Researcher: The target is the ribosome maturation factor RimM from Helicobacter pylori: MVSMLLVGRIGKSVGLNGGLRLHLESDFPECLKKGVKVSVAPLNAFSCVSSFKEYIIHSYEHAKNLLFLETIQTPEKAKELTNLGLFMSEAESKKLCVLKEGEFFYCDLVGLSVVEENEILGKVIEIQRISQTDYFLVETTLNLVEKGLAKIFLIPYRDFYIQEILLQDKKITTHNAKTLLENS

The starting binder is a nanobody, numbered sequentially rather than by an antibody scheme: QVQLQESGGGLVQAGGSLRLSCTTSGFTFRLAIMSWFRQAPGEEREFVGAIHGGSGSTDYADSVKGRFTISRDNAKNTFYLQMNSLKTEDTAVYYCAKSDGLFISRSEEEYDYWGQGTQVTVSS

Backbone model:
Amino acid sequence: MVSMLLVGRIGKSVGLNGGLRLHLESDFPECLKKGVKVSVAPLNAFSCVSSFKEYIIHSYEHAKNLLFLETIQTPEKAKELTNLGLFMSEAESKKLCVLKEGEFFYCDLVGLSVVEENEILGKVIEIQRISQTDYFLVETTLNLVEKGLAKIFLIPYRDFYIQEILLQDKKITTHNAKTLLENS
Amino acid sequence: QVQLQESGGGLVQAGGSLRLSCTTSGFTFRLAIMSWFRQAPGEEREFVGAIHGGSGSTDYADSVKGRFTISRDNAKNTFYLQMNSLKTEDTAVYYCAKSDGLFISRSEEEYDYWGQGTQVTVSS
């Protein structure tokens, strides 16, 4: 599995030539040189590999937070990337800049089983950030969907809902989350 | 109630070492992002480093990387800042902070709860 590092959040389209505002999550803007390979996906991408679309940096001007990507040359194309994340592979990042420790945690979370009181509720398919709160987007297990419950639901990352994240067991234990599912 | 309590600050000579502790309560430590910030007189608060209580993943400011180490003791709900090779520019009030997010951030706006701070003074 190729690990991807969040470099920044893509803001609004700027100007007429495909410019993009970039809100860096990294202290190393020098990594964003012409010709560098980057990828674009939702900030809470479903999969670290399959949902990334690759681009090449044309230029980045740190003083203006202004990014240009090759093939993105119009405001219309630039607007398609608004509010997405800009990512770089771990391998590419190690060649070009100092990595932030701990940035691989996102990939470990997707695919975890959501378990409440020994009942499997579903599987994490995405992490979403809504109004400064992180949520697990959960695909409901088939037997519960067949009983008429929603196919997907959101669990806020709050102590009220999240009991423990057990990466070695590939599960998240919860409480009060089945109620969220039933009211979805 | 979220509570954060720093300890371990003091006076130390340049080149020396010091360990700060942040004892926590009122939240699930394994679900939290915990960080250290510092503020020198007349300056803005500066990110030092952070750890995710569950995964143990860390991030450090460039100015301290290689010299400072953050670690955790999940059983005691405590995290630490080990500061080695201290310099006079490390003199500051050091704060521990907690974020409710899943991911480490260097921005102080992402941290909702703060300790009272502990003074670290590095003499030449």

Where does it sit?

Modeller: Binder L102, in CDR3, nestles among target L109, I127, D134, F136 and Y157, while binder F103 meets target F105 and Y106. CDR1 reaches the target loop carrying Y157, D159 and I162. All structures and binding effects here are computed, with no assay behind them.

Researcher: What does T58Y do in CDR2?

Modeller: Predicted affinity holds level, so the parent sequence, our best so far, stays. Threonine has no steady partner, and tyrosine only grazes target K100 and E101 in a shifted pose.

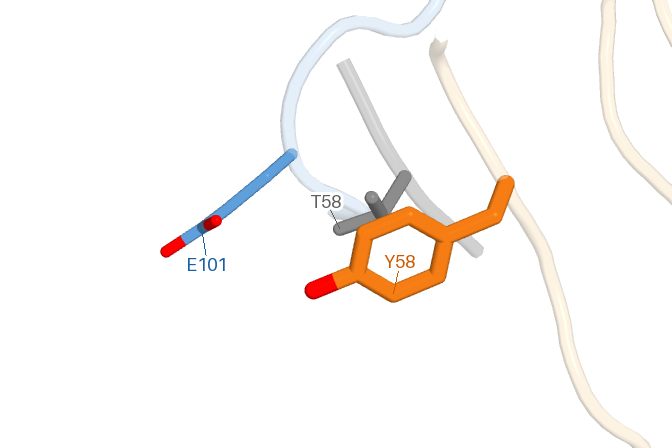
T58Y near target E101, with the old side chain gray, the new orange and target residues blue. Each close-up shows one of several predicted models, with close polar atoms joined by dashes; the text follows the consensus of the predictions, so the two can differ.

Researcher: And S55L, in the same loop?

Modeller: It is predicted to strengthen binding, and this variant becomes the parent sequence. Serine makes no lasting contact, whereas leucine rests against target I165, probably covering a nonpolar patch on that strand.

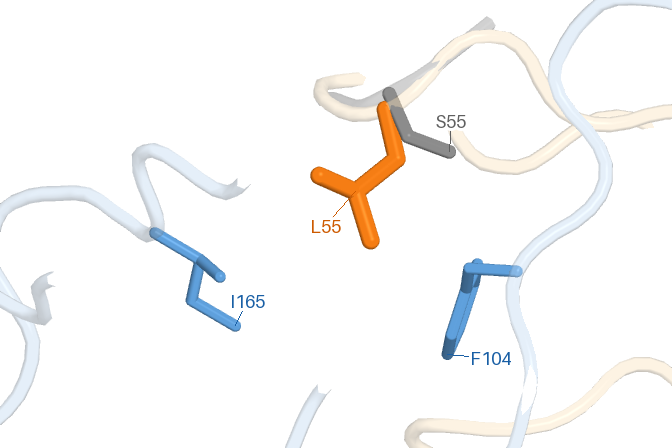
S55L with target F104 and I165, the old binder laid onto the new pose.

Researcher: What about H52N, L55G, S57A and R106Y together?

Modeller: Computed binding goes down. Binder position 52 loses its hydrogen bond to target Y157, and glycine gives up target I165. The pose shifts, bringing alanine to target F104 and tyrosine to target E101. Either loss could matter, but neither is isolated.

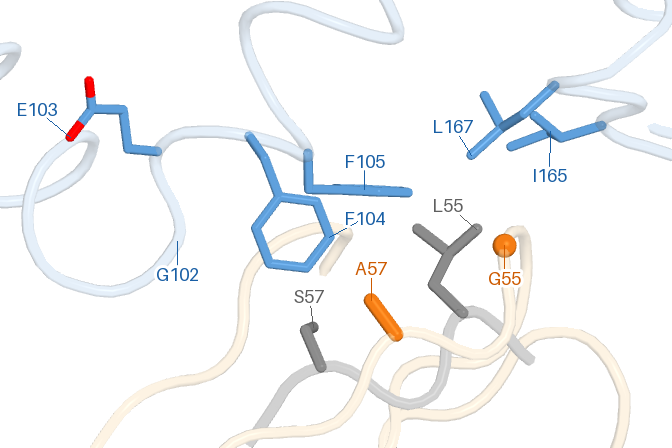
L55G and S57A with target G102 through F105, I165 and L167.

Researcher: How does L31V fare in CDR1?

Modeller: Predicted affinity falls. Valine keeps the backbone hydrogen bond to target Y157 and still meets D159 and I162, but no longer nestles against Y157. Leucine's extra reach seems useful.

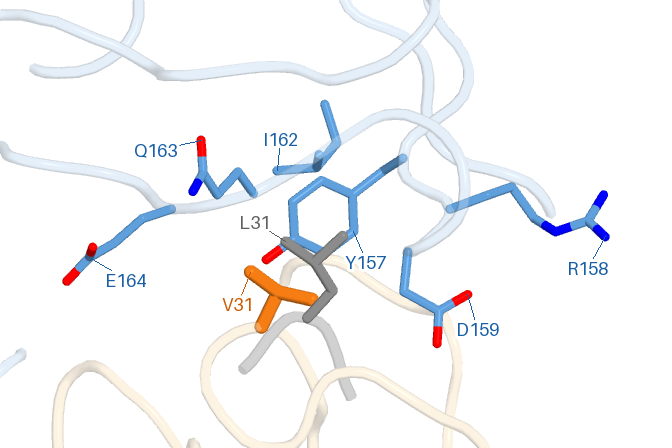
L31V with target Y157, D159 and I162.

Researcher: Suppose we combine T28K, S57H, D100V and F103V?

Modeller: Computed binding is about the same. In a shifted pose, lysine hydrogen-bonds to the target backbone at D159 and I162, histidine meets target L99 and F104, and binder V100 meets target Y157. Binder position 103 trades target L109 for Y106, and binder R30 loses its salt bridge to target D159. Gains and losses may cancel.

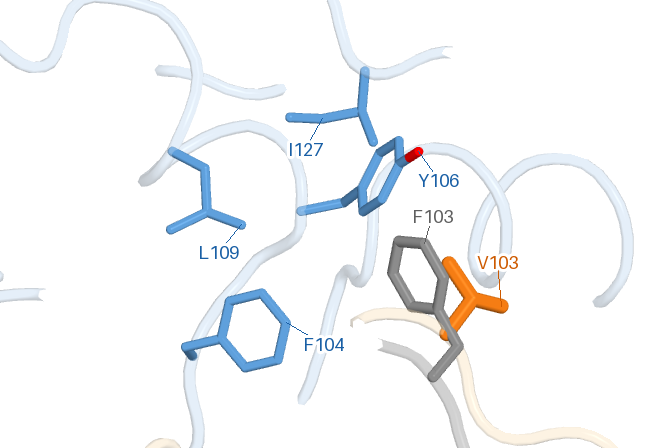
F103V with target F104, Y106, L109 and I127.

Researcher: What does S57Y do?

Modeller: Predicted affinity rises, and the edit joins the parent sequence. Serine only skims target G102 and E103, while tyrosine lies against target F105. Its broad ring plausibly suits that aromatic surface.

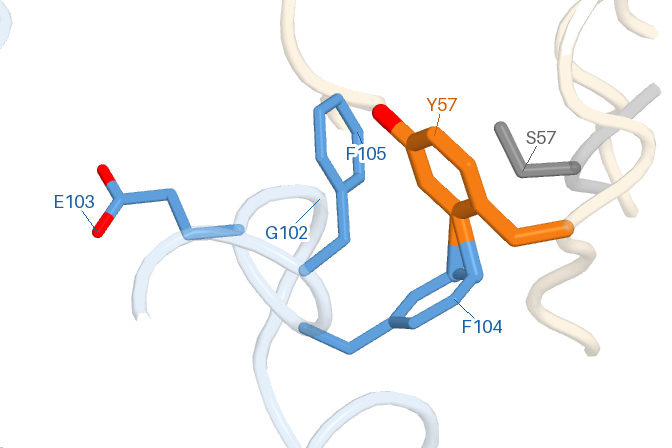
S57Y with target G102 through F105.

Researcher: And G101R, in CDR3?

Modeller: Predicted binding hardly moves, so it is set aside. Glycine brushes target D134 and Y157. Arginine forms a salt bridge with D134 but also lies against positively charged target R129, so repulsion may offset attraction.

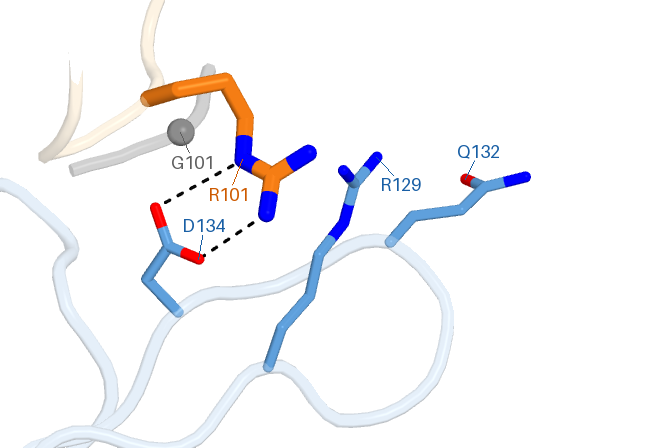
G101R with target R129, Q132 and D134.

Researcher: What of R30K, Y57I, D100S and G101R together?

Modeller: Computed binding stays level. Binder position 30 swaps a hydrogen bond to the target Q163 backbone for a salt bridge with E164. Isoleucine retains target F105, serine grazes target Y157, and arginine again meets both charges. Binder L55, L102 and F103 all lose target F105, perhaps cancelling any gain.

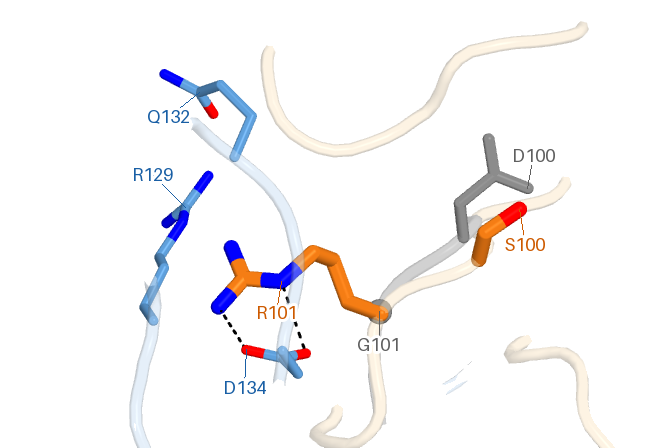
G101R and D100S with target R129, Q132 and D134.

Researcher: And Y57I alone?

Modeller: That is predicted to weaken binding. The pose shifts, and isoleucine sits against target G102, E103 and F104 instead of F105. Binder H52 loses its hydrogen bond to target Y157, and binder L55 leaves target F105 and I165. The tyrosine may help position CDR2.

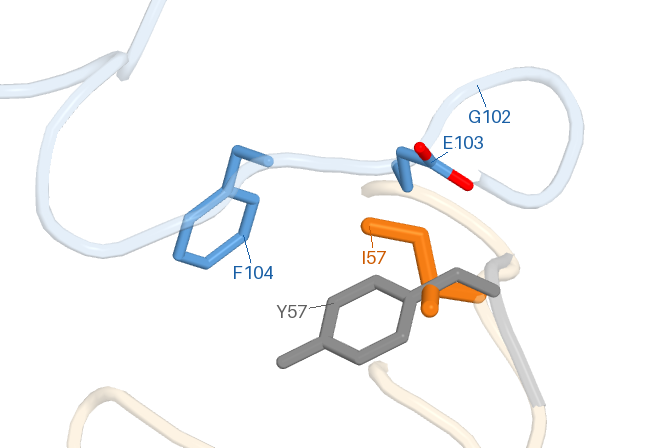
Y57I with target G102, E103 and F104, the old binder laid onto the new pose.

Researcher: What happens with E110D in CDR3?

Modeller: Predicted affinity is essentially unchanged. The shorter aspartate loses the salt bridge to target R129 and only brushes Q132, suggesting that this bridge contributes little.

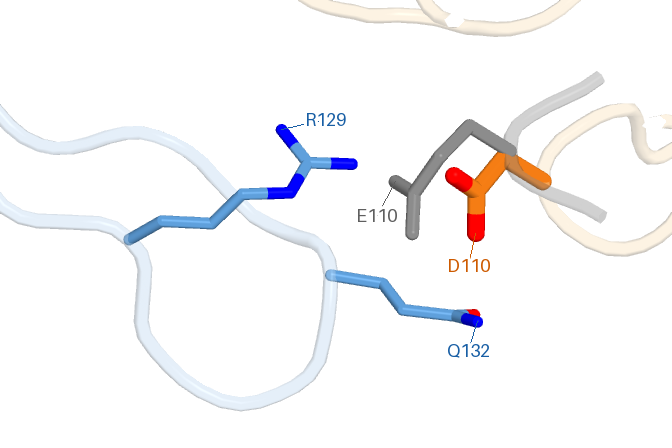
E110D with target R129 and Q132.

Researcher: How about Y57G?

Modeller: Computed binding goes down. Without a side chain, position 57 just skims target F104 and F105, and binder L102 also loses F105. This supports a role for covering that ring.

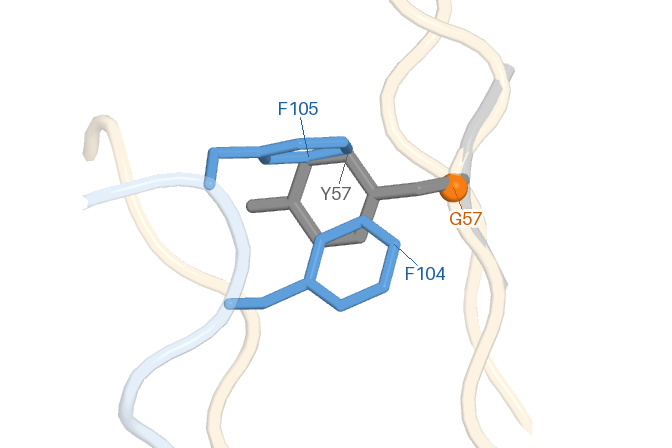
Y57G with target F104 and F105, the old binder laid onto the new pose.

Researcher: And T28H, in CDR1?

Modeller: There is no real change in predicted binding. Histidine, like threonine, rests against target D159 and hydrogen-bonds to it, so either polar side chain appears to serve.

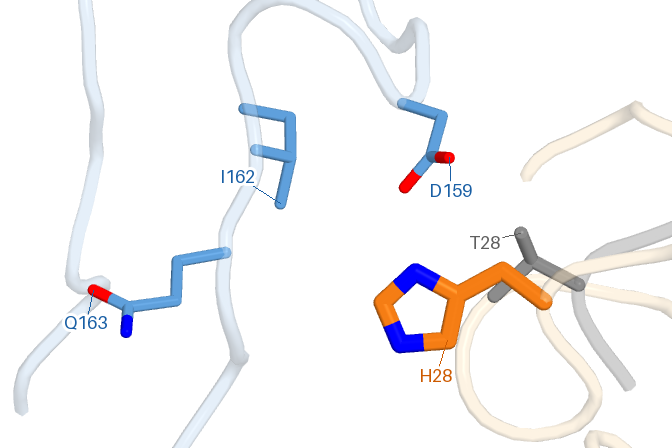
T28H with target D159, I162 and Q163.

Researcher: What does L55M do?

Modeller: Predicted affinity holds steady, and leucine stays. Methionine reaches the same target residues, F105, I165 and L167, as one might expect of a similarly sized nonpolar side chain.

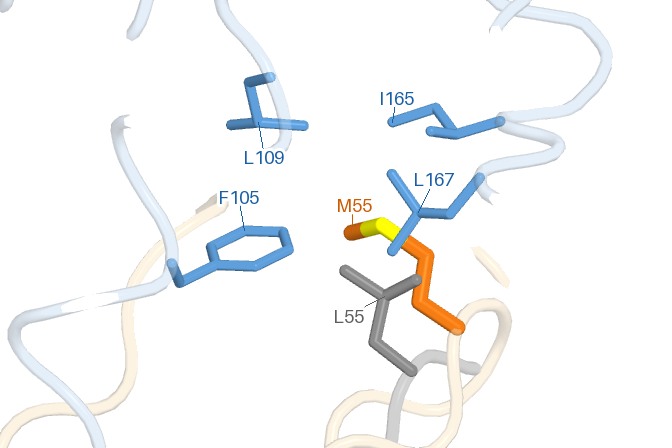
L55M with target F105, L109, I165 and L167.

Researcher: What about Y57M, D59Q, F103I and I104Q?

Modeller: This variant is predicted to weaken binding. Methionine keeps target F105, and it and both glutamines meet target F104. But binder position 103 leaves target F105, Y106, L109 and I127 for the charged E103, R129 and D134. That looks a poor setting for isoleucine, though the other edits may share the blame.

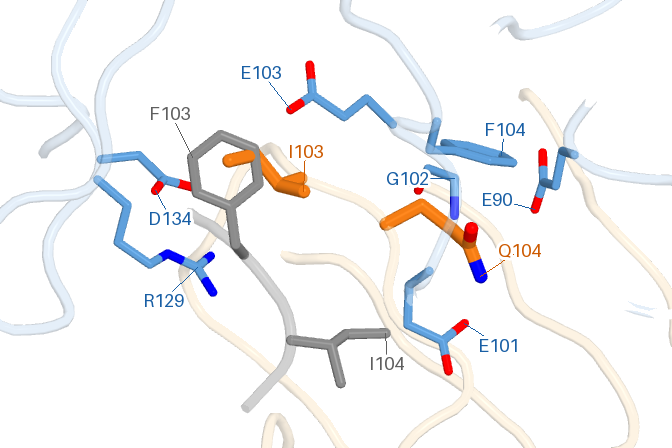
F103I and I104Q with target E103, F104, R129 and D134.

Researcher: And R30K, M34L, Y57I and G101R?

Modeller: Computed binding goes up, and all four enter the parent sequence. Lysine loses the hydrogen bond to the target Q163 backbone, position 34 has no steady target contact before or after, isoleucine keeps target F105, and arginine lies against target R129 despite their like charges. These contacts don't explain the gain. The similar combination earlier has D100S and lacks M34L, so either difference could matter.

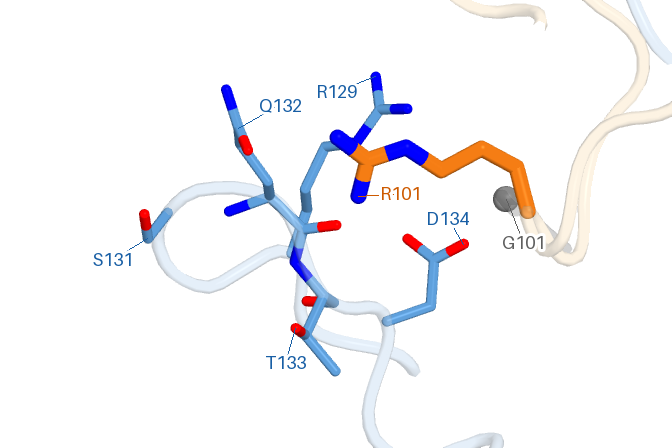
G101R with target R129 and S131 through D134.

Researcher: How does K30N fare?

Modeller: Predicted affinity falls. Lysine lightly touches target Q163 and E164, while asparagine finds no steady partner. A long, positive side chain may help near acidic E164. Binder F103 also loses target Y106.

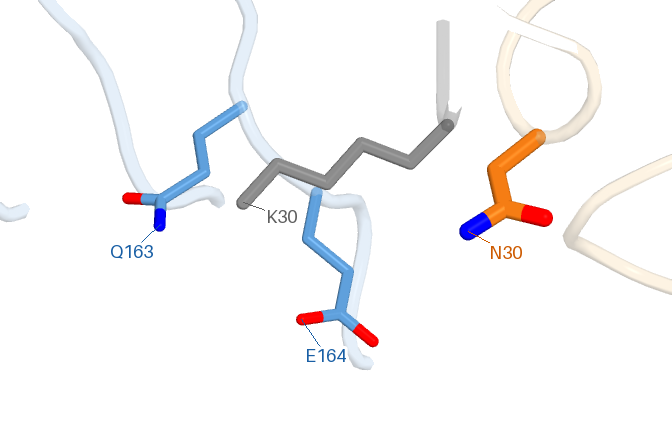
K30N with target Q163 and E164.

Researcher: And L102I?

Modeller: Computed binding is much the same, so leucine remains. Isoleucine loses target I127 but keeps F105, L109, F136, Y157 and the backbone hydrogen bond to D134. The pocket seems to accept either branched shape.

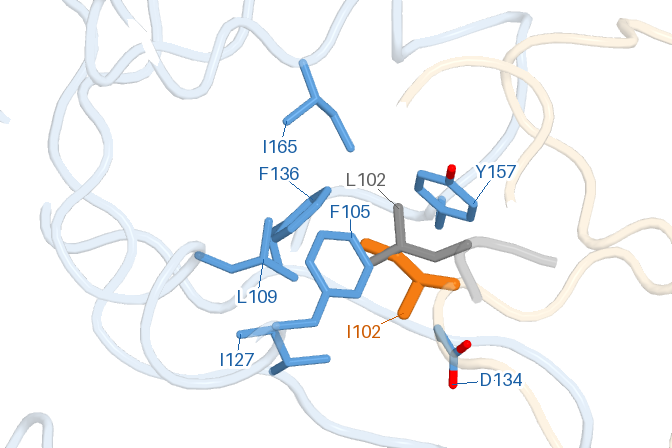
L102I with target F105, L109, I127, D134, F136 and Y157.

Researcher: What do H52W, L55Y, I57F and D100I do together?

Modeller: Predicted affinity falls sharply. In the parent sequence, H52 hydrogen-bonds to target Y157, which binder D100 grazes, and binder L55 and I57 cover target F105. The variant cannot be placed reliably, so its contacts are unknown. Three larger aromatics may crowd CDR2, but that is conjecture.

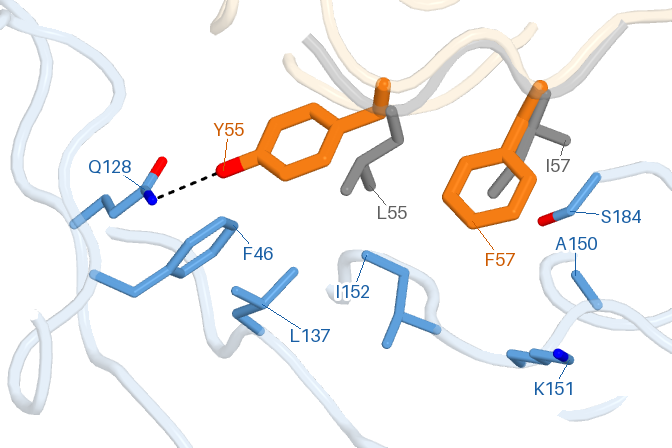
L55Y and I57F with target F46, Q128, L137 and I152, the old binder laid onto the new pose.

Researcher: Which design is best overall?

Modeller: The one carrying R30K, M34L, S55L, S57I and G101R relative to the start. Its predicted binding is far stronger, with moderate confidence in the modelled interface: QVQLQESGGGLVQAGGSLRLSCTTSGFTFKLAILSWFRQAPGEEREFVGAIHGGLGITDYADSVKGRFTISRDNAKNTFYLQMNSLKTEDTAVYYCAKSDRLFISRSEEEYDYWGQGTQVTVSS

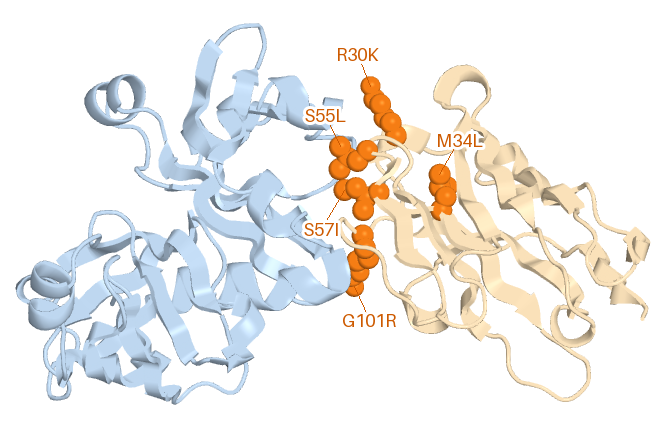
The final complex, target pale blue and binder pale orange, with side chains that differ from the start as orange spheres.

Researcher: What does this target want from a binder?

Modeller: The predictions favor nonpolar cover around target F105. That means leucine or methionine at binder 55, also reaching target I165 and L167, leucine or isoleucine at binder 102, and phenylalanine retained at binder 103. At binder 57, tyrosine helps by itself, whereas isoleucine serves only alongside other edits, where it keeps target F105.

Near the target's Y157 loop, they favor binder L31 and H52 with their hydrogen bonds, a polar side chain at 28, and lysine or arginine at 30. They argue against shortening 31, asparagine at 30, glycine at 57 and, more tentatively, several large aromatics in CDR2 at once. Making a salt bridge at 101 or breaking one at 110 does little to predicted affinity on its own.